The target is a PaaI family thioesterase from Sporichthya.

Target sequence: MNSPARSGLQMLTDFIAGKVEHPMASLLNYRPVEAEPGRVVWTAQPDERHLSSRNAVHGGYLAALLDSVLGSAIASQVEAGVDYVTVDLAVKMIRPVAAGTVLRAEGRSLNVSRRIGTAEASVHDADGRLIGHGTATMVITRPG

Starting minibinder: MSARFIEIEVEATVRVPAPDDGDGSVLKTFRFRITVLDDFTPDEIRESAENQAELHARQYVASQ

Backbone model:
Amino acid sequence: MNSPARSGLQMLTDFIAGKVEHPMASLLNYRPVEAEPGRVVWTAQPDERHLSSRNAVHGGYLAALLDSVLGSAIASQVEAGVDYVTVDLAVKMIRPVAAGTVLRAEGRSLNVSRRIGTAEASVHDADGRLIGHGTATMVITRPG
Amino acid sequence: MSARFIEIEVEATVRVPAPDDGDGSVLKTFRFRITVLDDFTPDEIRESAENQAELHARQYVASQ
Repeated sequence: MNSPARSGLQMLTDFIAGKVEHPMASLLNYRPVEAEPGRVVWTAQPDERHLSSRNAVHGGYLAALLDSVLGSAIASQVEAGVDYVTVDLAVKMIRPVAAGTVLRAEGRSLNVSRRIGTAEASVHDADGRLIGHGTATMVITRPG
Repeated sequence: MSARFIEIEVEATVRVPAPDDGDGSVLKTFRFRITVLDDFTPDEIRESAENQAELHARQYVASQ
């Protein structure tokens, strides 16, 4: 293993504190704002760069946001030195989003066992309307 | 990583809320594939299938 070992929760905490840069999160204008074991909250504000040809925020934006939220929720409960990979991501796009809309995404792990992590997440706008929902499954691999 | 990913077909029947019957429930059958490593034990495969069935049920309820 060639990288310094940090727990998933510590890496999220560093991200929230601005100690690390995450290029995709910067490109998509979203970031985590709260993290605790098994629960994360992200904010996002898509802009004109993220529009589809129909002048609404691209559905792939929501998928990328949910993937980050779901993955970080599971990662917040895994120790340092653990590898994990998403093997299932399911996204429901419930409402269209206009550029400039502030979004709040909350993710929660449902189960984190030896080989498997699962999570659920939802995305709401400032009025509390449900924008999207996601679930994910990760396979967890521990050294030795 | 030396293990290889494999897919396993699963059929699971789950009791879910019935949106059109007030507060009743119905049995819903989900058919899906799970992705696991080829060295998962039978118990680990069962856990994976059960977890994924729960996710399908949650997805279903969220879409109602």

All structures and binding effects described here are computed, not measured.

What does E44N, in the binder's helix, do to the starting design?

Prediction: It comes out behind. Binder Glu44 forms salt bridges with Arg114 and Arg115 in a target loop, and also lies against Arg115. The Asn44 design has no reliable pose. Asparagine is shorter and neutral, so the loss of charge pairing is a likely cause. The starting design remains the incumbent, the best so far.

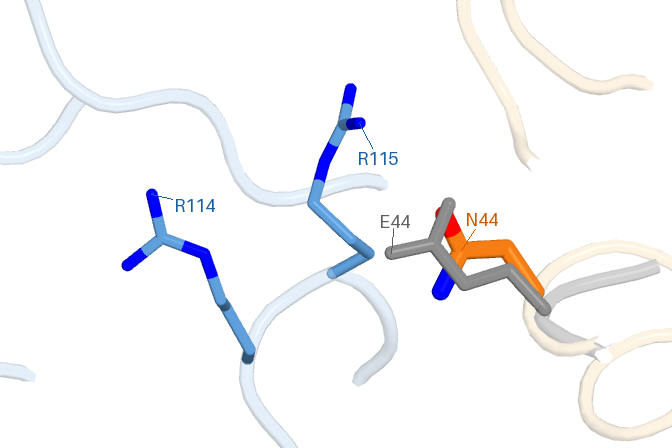
E44N beside target Arg114 and Arg115, with the old side chain gray, the new one orange and target residues blue. The close-ups each come from a single predicted structure, whose polar contacts are dashed; some don't hold up in repeat predictions, and the text doesn't count them.

How does D39W, in the loop before the binder's helix, compare?

Prediction: Predicted binding is much weaker. Asp39 makes a salt bridge with target Arg115. Tryptophan removes that charge and adds a bulky ring, either of which could explain why the binder no longer docks convincingly. Asp39 stays.

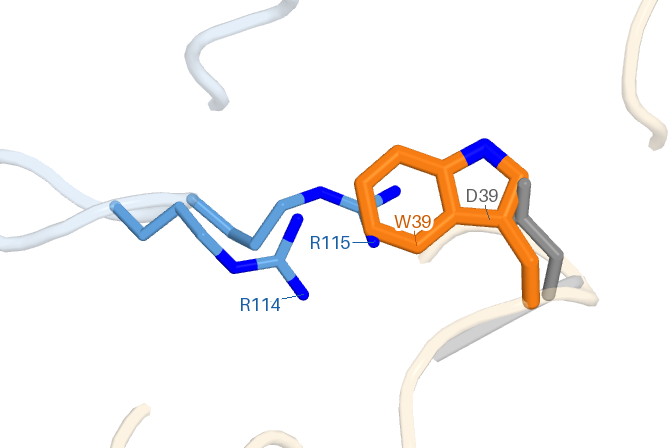
D39W laid onto the earlier design's pose, with target Arg114 and Arg115.

What happens when F5W, in the first strand, is combined with S48D in the helix?

Prediction: The pair is expected to reduce affinity sharply. Binder Phe5 rests on a hydrophobic patch of target Val85, Val87 and Val139, while Ser48 sits against Ile116. Tryptophan might crowd the valines, and aspartate brings charge to a nonpolar neighbor. No dependable pose emerges, and this design alone cannot divide the blame. Neither swap is kept.

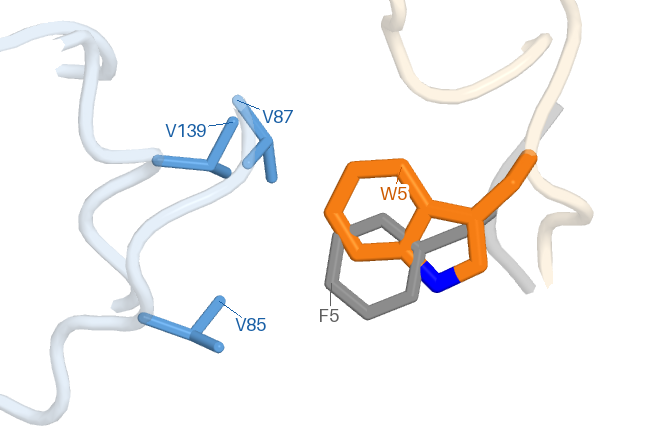
F5W with target Val85, Val87 and Val139.

What is the effect of R58Q, late in the binder's helix?

Prediction: This is a far poorer predicted binder. Arg58 lies across target Leu110 and Glu120 and forms a salt bridge with the latter. Glutamine has neither the reach nor the charge, which may be why its binding mode is uncertain. The incumbent stands.

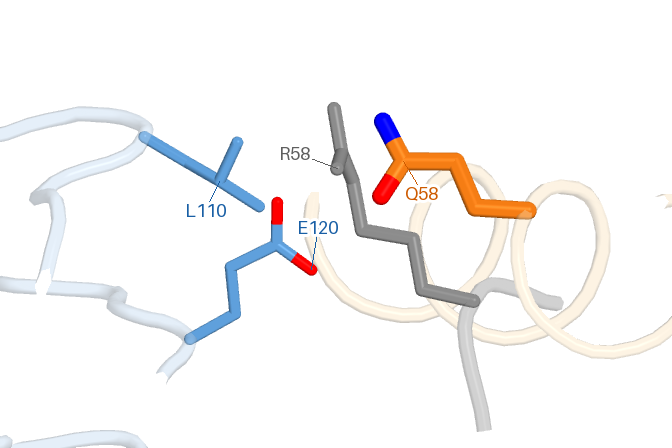
R58Q with target Leu110 and Glu120.

How does the binder fare with F40L in the loop and L55R in the helix?

Prediction: It falls far behind. Phe40 nestles against target Arg115, Ile116 and Val139, and Leu55 covers Thr118 and Thr135 on the target's strands. The first swap shrinks a hydrophobic contact, and the second puts a long, charged side chain where a compact, nonpolar one sat. Either could account for the unsettled pose, and both are dropped.

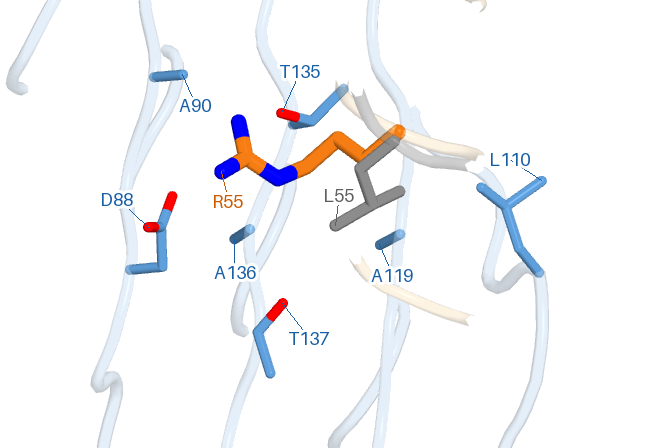
L55R laid onto the earlier design's pose, with target residues including Leu110, Thr135 and Thr137.

What comes of the two helix swaps E44G/N51L?

Prediction: Together they are predicted to weaken binding greatly. Glycine gives up Glu44's salt bridges to target Arg114 and Arg115 and tends to loosen a helix. Leucine replaces the polar Asn51, which touches target Thr118. The design cannot be placed with confidence. Losing Glu44 has already proved costly in the model, but Leu51's share is unknown. The incumbent is unchanged.

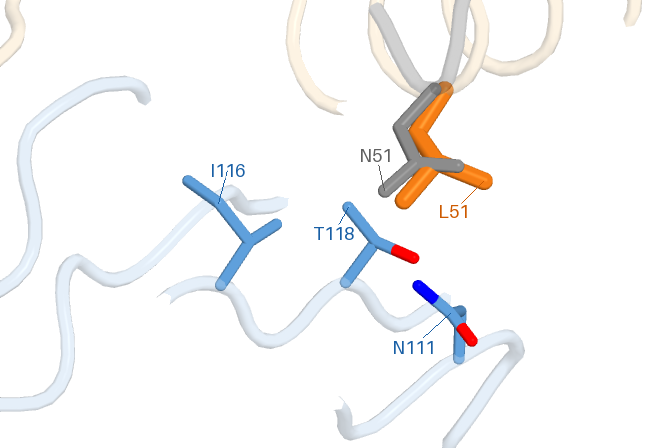
N51L laid onto the earlier design's pose, with target Asn111, Ile116 and Thr118.

And R58K, which exchanges one basic residue for another in the binder's helix?

Prediction: Predicted binding is weaker, though the drop is smaller than with glutamine. Lysine could in principle still pair with target Glu120, but the model finds no secure pose. Charge seems to be only part of the job, with arginine's longer reach and flat guanidinium group perhaps better suited to spanning Leu110 and Glu120. Arg58 is retained.

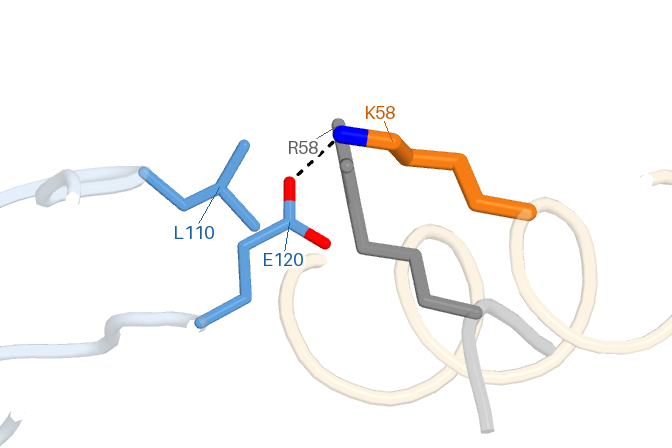
R58K with target Leu110 and Glu120.

Where does L37D, in the second strand, leave the binder when joined by S48G in the helix?

Prediction: It comes out about level with the incumbent. Leu37 leans on target Val139, whereas Asp37 forms a salt bridge with Arg115 instead. Gly48 only grazes Ile116, which Ser48 sits against. The new charge pair may offset the lost packing, although the swaps are not tested separately. Neither is carried forward.

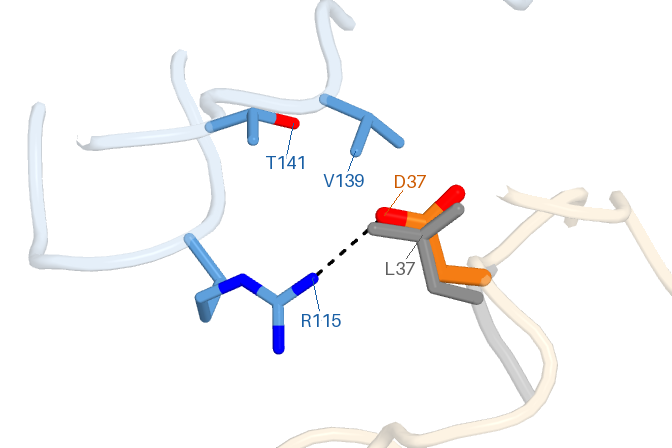
L37D with target Arg115, Val139 and Thr141.

What does Q59E do near the end of the binder's helix?

Prediction: The swap is expected to reduce affinity. Gln59 lies against target Lys92, so a negative charge might look attractive, yet the Glu59 design has no trustworthy pose. That contact does not explain the result. One possibility is that the site needs the amide's ability to donate hydrogen bonds, which glutamate lacks. Gln59 stays.

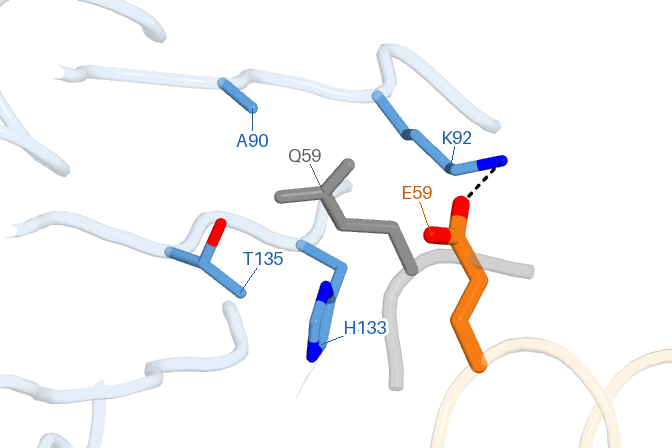
Q59E with target Ala90, Lys92, His133 and Thr135.

How does the helix swap S48D perform alone?

Prediction: It comes out far behind. Binder Ser48 fits against target Ile116, and with aspartate there the pose becomes unreliable. A larger, charged group is probably hard to bury beside that hydrophobic side chain. This swap could account for the F5W/S48D result by itself, leaving the effect of Trp5 unknown. It is discarded.

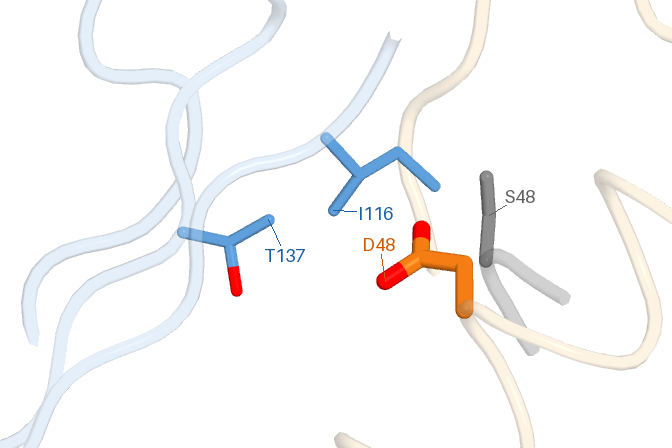
S48D with target Ile116 and Thr137.

What about M1I, at the binder's N-terminus?

Prediction: It is a better predicted binder. Met1 only brushes target Thr141, and Ile1 makes no consistent contact with the target, so the contacts at this position do not explain the gain. The M1I design becomes the incumbent.

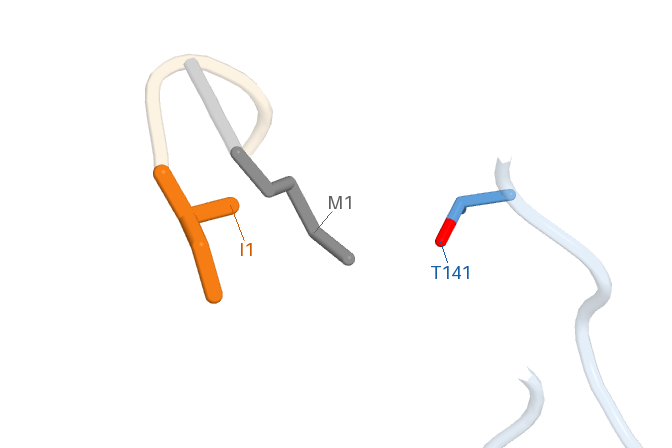
M1I with target Thr141.

With Ile1 in place, what follows from Q59F in the helix?

Prediction: Predicted binding is far weaker. In this incumbent, Gln59 hydrogen-bonds to the backbone of target Ala90 and His133 and to the His133 side chain, while packing against both residues and Lys92. Phenylalanine cannot make those bonds and needs more room, and its design has no clear pose. Together with the glutamate result, this suggests a preference for a neutral amide. The swap is dropped.

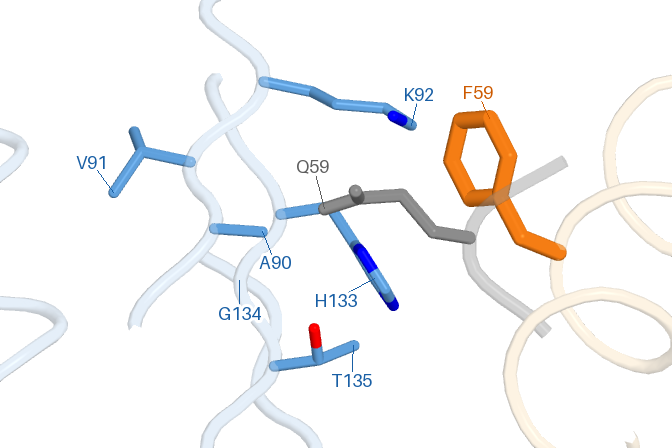
Q59F with target residues including Ala90, Lys92, His133 and Thr135.

How does L55Y, midway along the binder's helix, turn out?

Prediction: It is predicted to weaken binding substantially. Leu55 sits on target Thr118 and Thr135, whose methyl groups suit an aliphatic partner. With tyrosine the docking is uncertain, plausibly because the long, rigid ring does not fit between the helix and the target's sheet. Leu55 is kept.

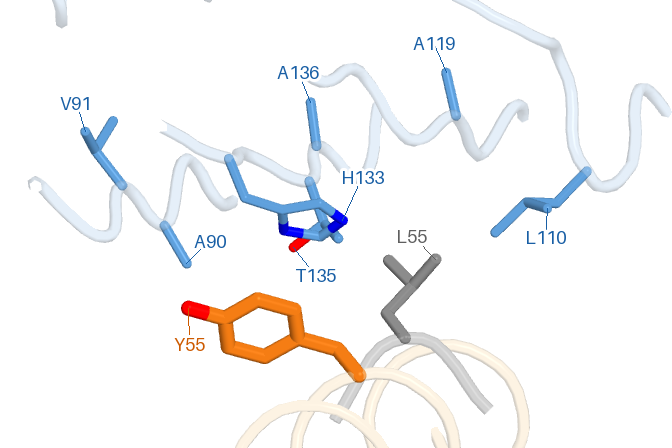
L55Y with target residues including Ala90, Leu110, His133 and Thr135.

What does N51R, one helical turn earlier, bring?

Prediction: This design comes out ahead. Binder Asn51 hydrogen-bonds to target Asn111 and touches both it and Thr118. Arg51 keeps the bond and packing with Asn111 but trades Thr118 for Ile116, which binder Glu47 now contacts too. The long side chain may help by offering a nonpolar stem as well as a polar tip. N51R joins M1I in the incumbent.

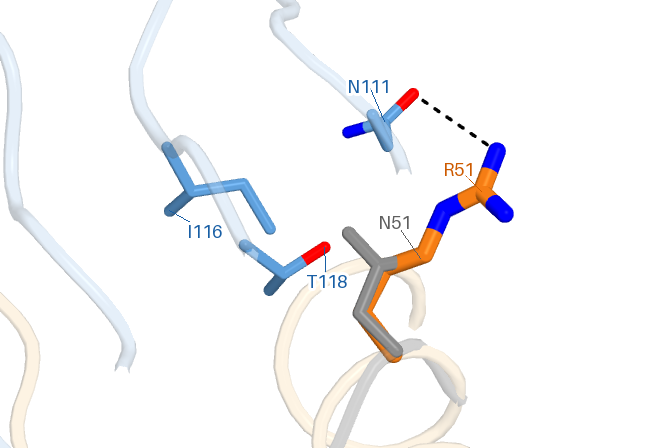
N51R with target Asn111, Ile116 and Thr118.

What is the result of E47D, early in the binder's helix?

Prediction: It is a poorer predicted binder. Glu47 hydrogen-bonds to target Ser113 and lies against Ile116, while Asp47, one carbon shorter, scarcely reaches either. Other contacts shift as well. Binder Gln52 loses its hydrogen bonds to Asp88 and Thr137 and merely rests on Thr137. Binder Gln59 exchanges its bond to the Ala90 backbone for bonding and packing with Thr135. Since the charge is unchanged, length appears to matter. Glu47 stays.

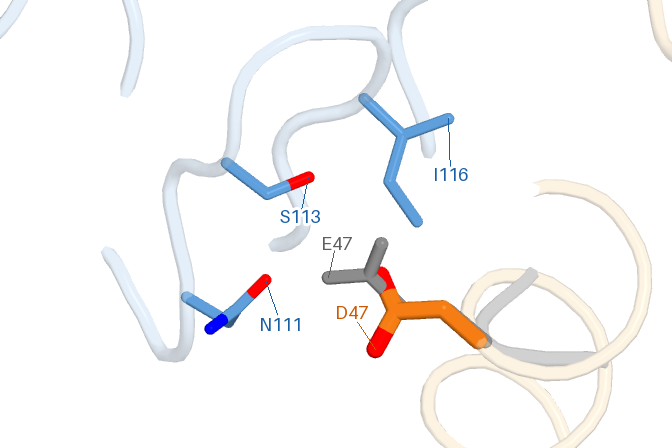
E47D with target Asn111, Ser113 and Ile116.

How do the helix swaps E47Q/Q52H compare with the incumbent?

Prediction: They are expected to reduce affinity greatly. Glutamine keeps the length of Glu47 but presents a neutral group to target Ser113. Histidine puts a stiffer ring in place of Gln52, whose amide hydrogen-bonds to target Asp88 and Thr137. Either change could disturb these bonds, and without a credible pose or a single-swap comparison neither can be singled out. Both are set aside.

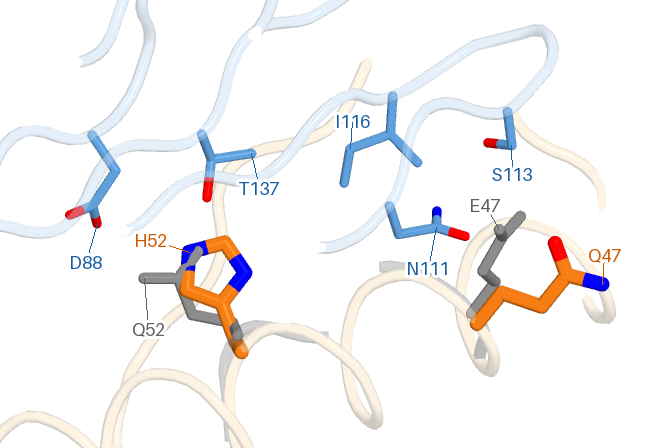
Q52H and E47Q with target Asp88, Asn111, Ser113, Ile116 and Thr137.

What happens with S48A/A62V, one near each end of the binder's helix?

Prediction: Predicted binding is stronger. Ser48 makes only glancing contact with target Ile116 in the incumbent, whereas Ala48 packs against it. Val62, like Ala62, sits on target His133, but has more nonpolar surface to offer. Binder Asp39 gains a backbone hydrogen bond with Arg115. Binder Gln59 gains a bond to Thr135 while losing its contacts with Ala90 and Lys92. Closer nonpolar packing is a plausible reason, though neither swap can take the credit alone. Both are kept.

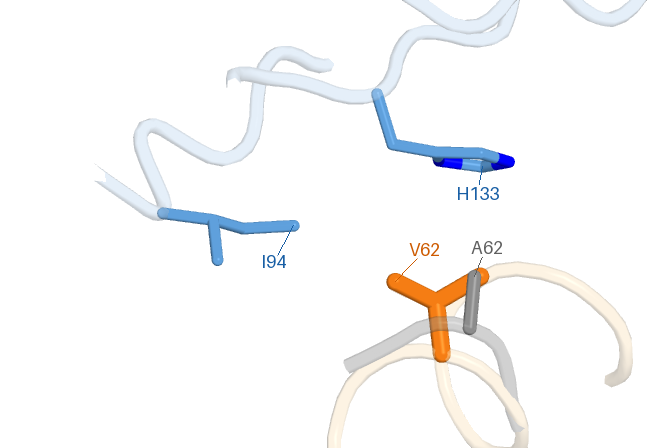
A62V with target Ile94 and His133.

The best design overall carries M1I/S48A/N51R/A62V. It comes out far ahead of the start in the prediction, and its interface is modelled with confidence.

Final sequence: ISARFIEIEVEATVRVPAPDDGDGSVLKTFRFRITVLDDFTPDEIREAAERQAELHARQYVVSQ

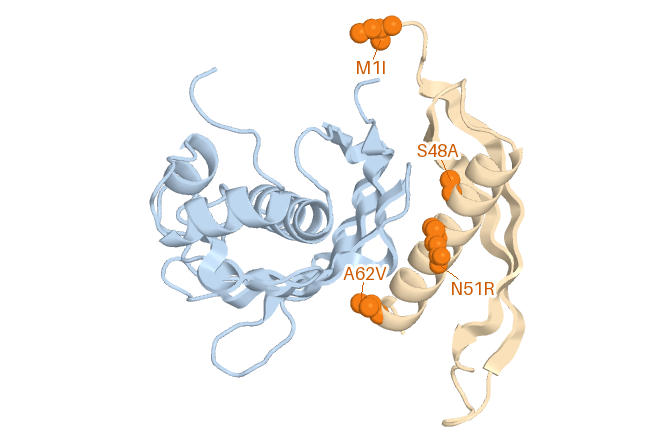
The final complex, with the target pale blue, the binder pale orange and side chains that differ from the start as orange spheres.

What does this target want from a binder?

The predictions favor complementary charges at two sites: binder Asp39 and Glu44 facing target Arg114 and Arg115, and binder Arg58 facing Glu120. Nonpolar contact comes from binder Phe5, Thr35, Leu37 and Phe40, which cover target Val85, Val87, Ile116 and Val139, although none of these four is tested alone.

Along the binder's helix, the favored design has a small, uncharged residue at 48 against target Ile116, leucine at 55 over Thr118 and Thr135, and valine at 62 on His133. Long polar side chains supply the hydrogen bonds, from binder Glu47 to Ser113, Arg51 to Asn111, Gln52 to Asp88 and Thr137, and Gln59 to Thr135. Isoleucine is preferred at position 1 for no evident interface reason.

The predictions argue against removing the acids at 39 and 44, shortening Glu47, placing aspartate at 48 or putting aromatic rings at 55 and 59. Even close substitutes, such as lysine for Arg58 or glutamate for Gln59, are expected to reduce affinity.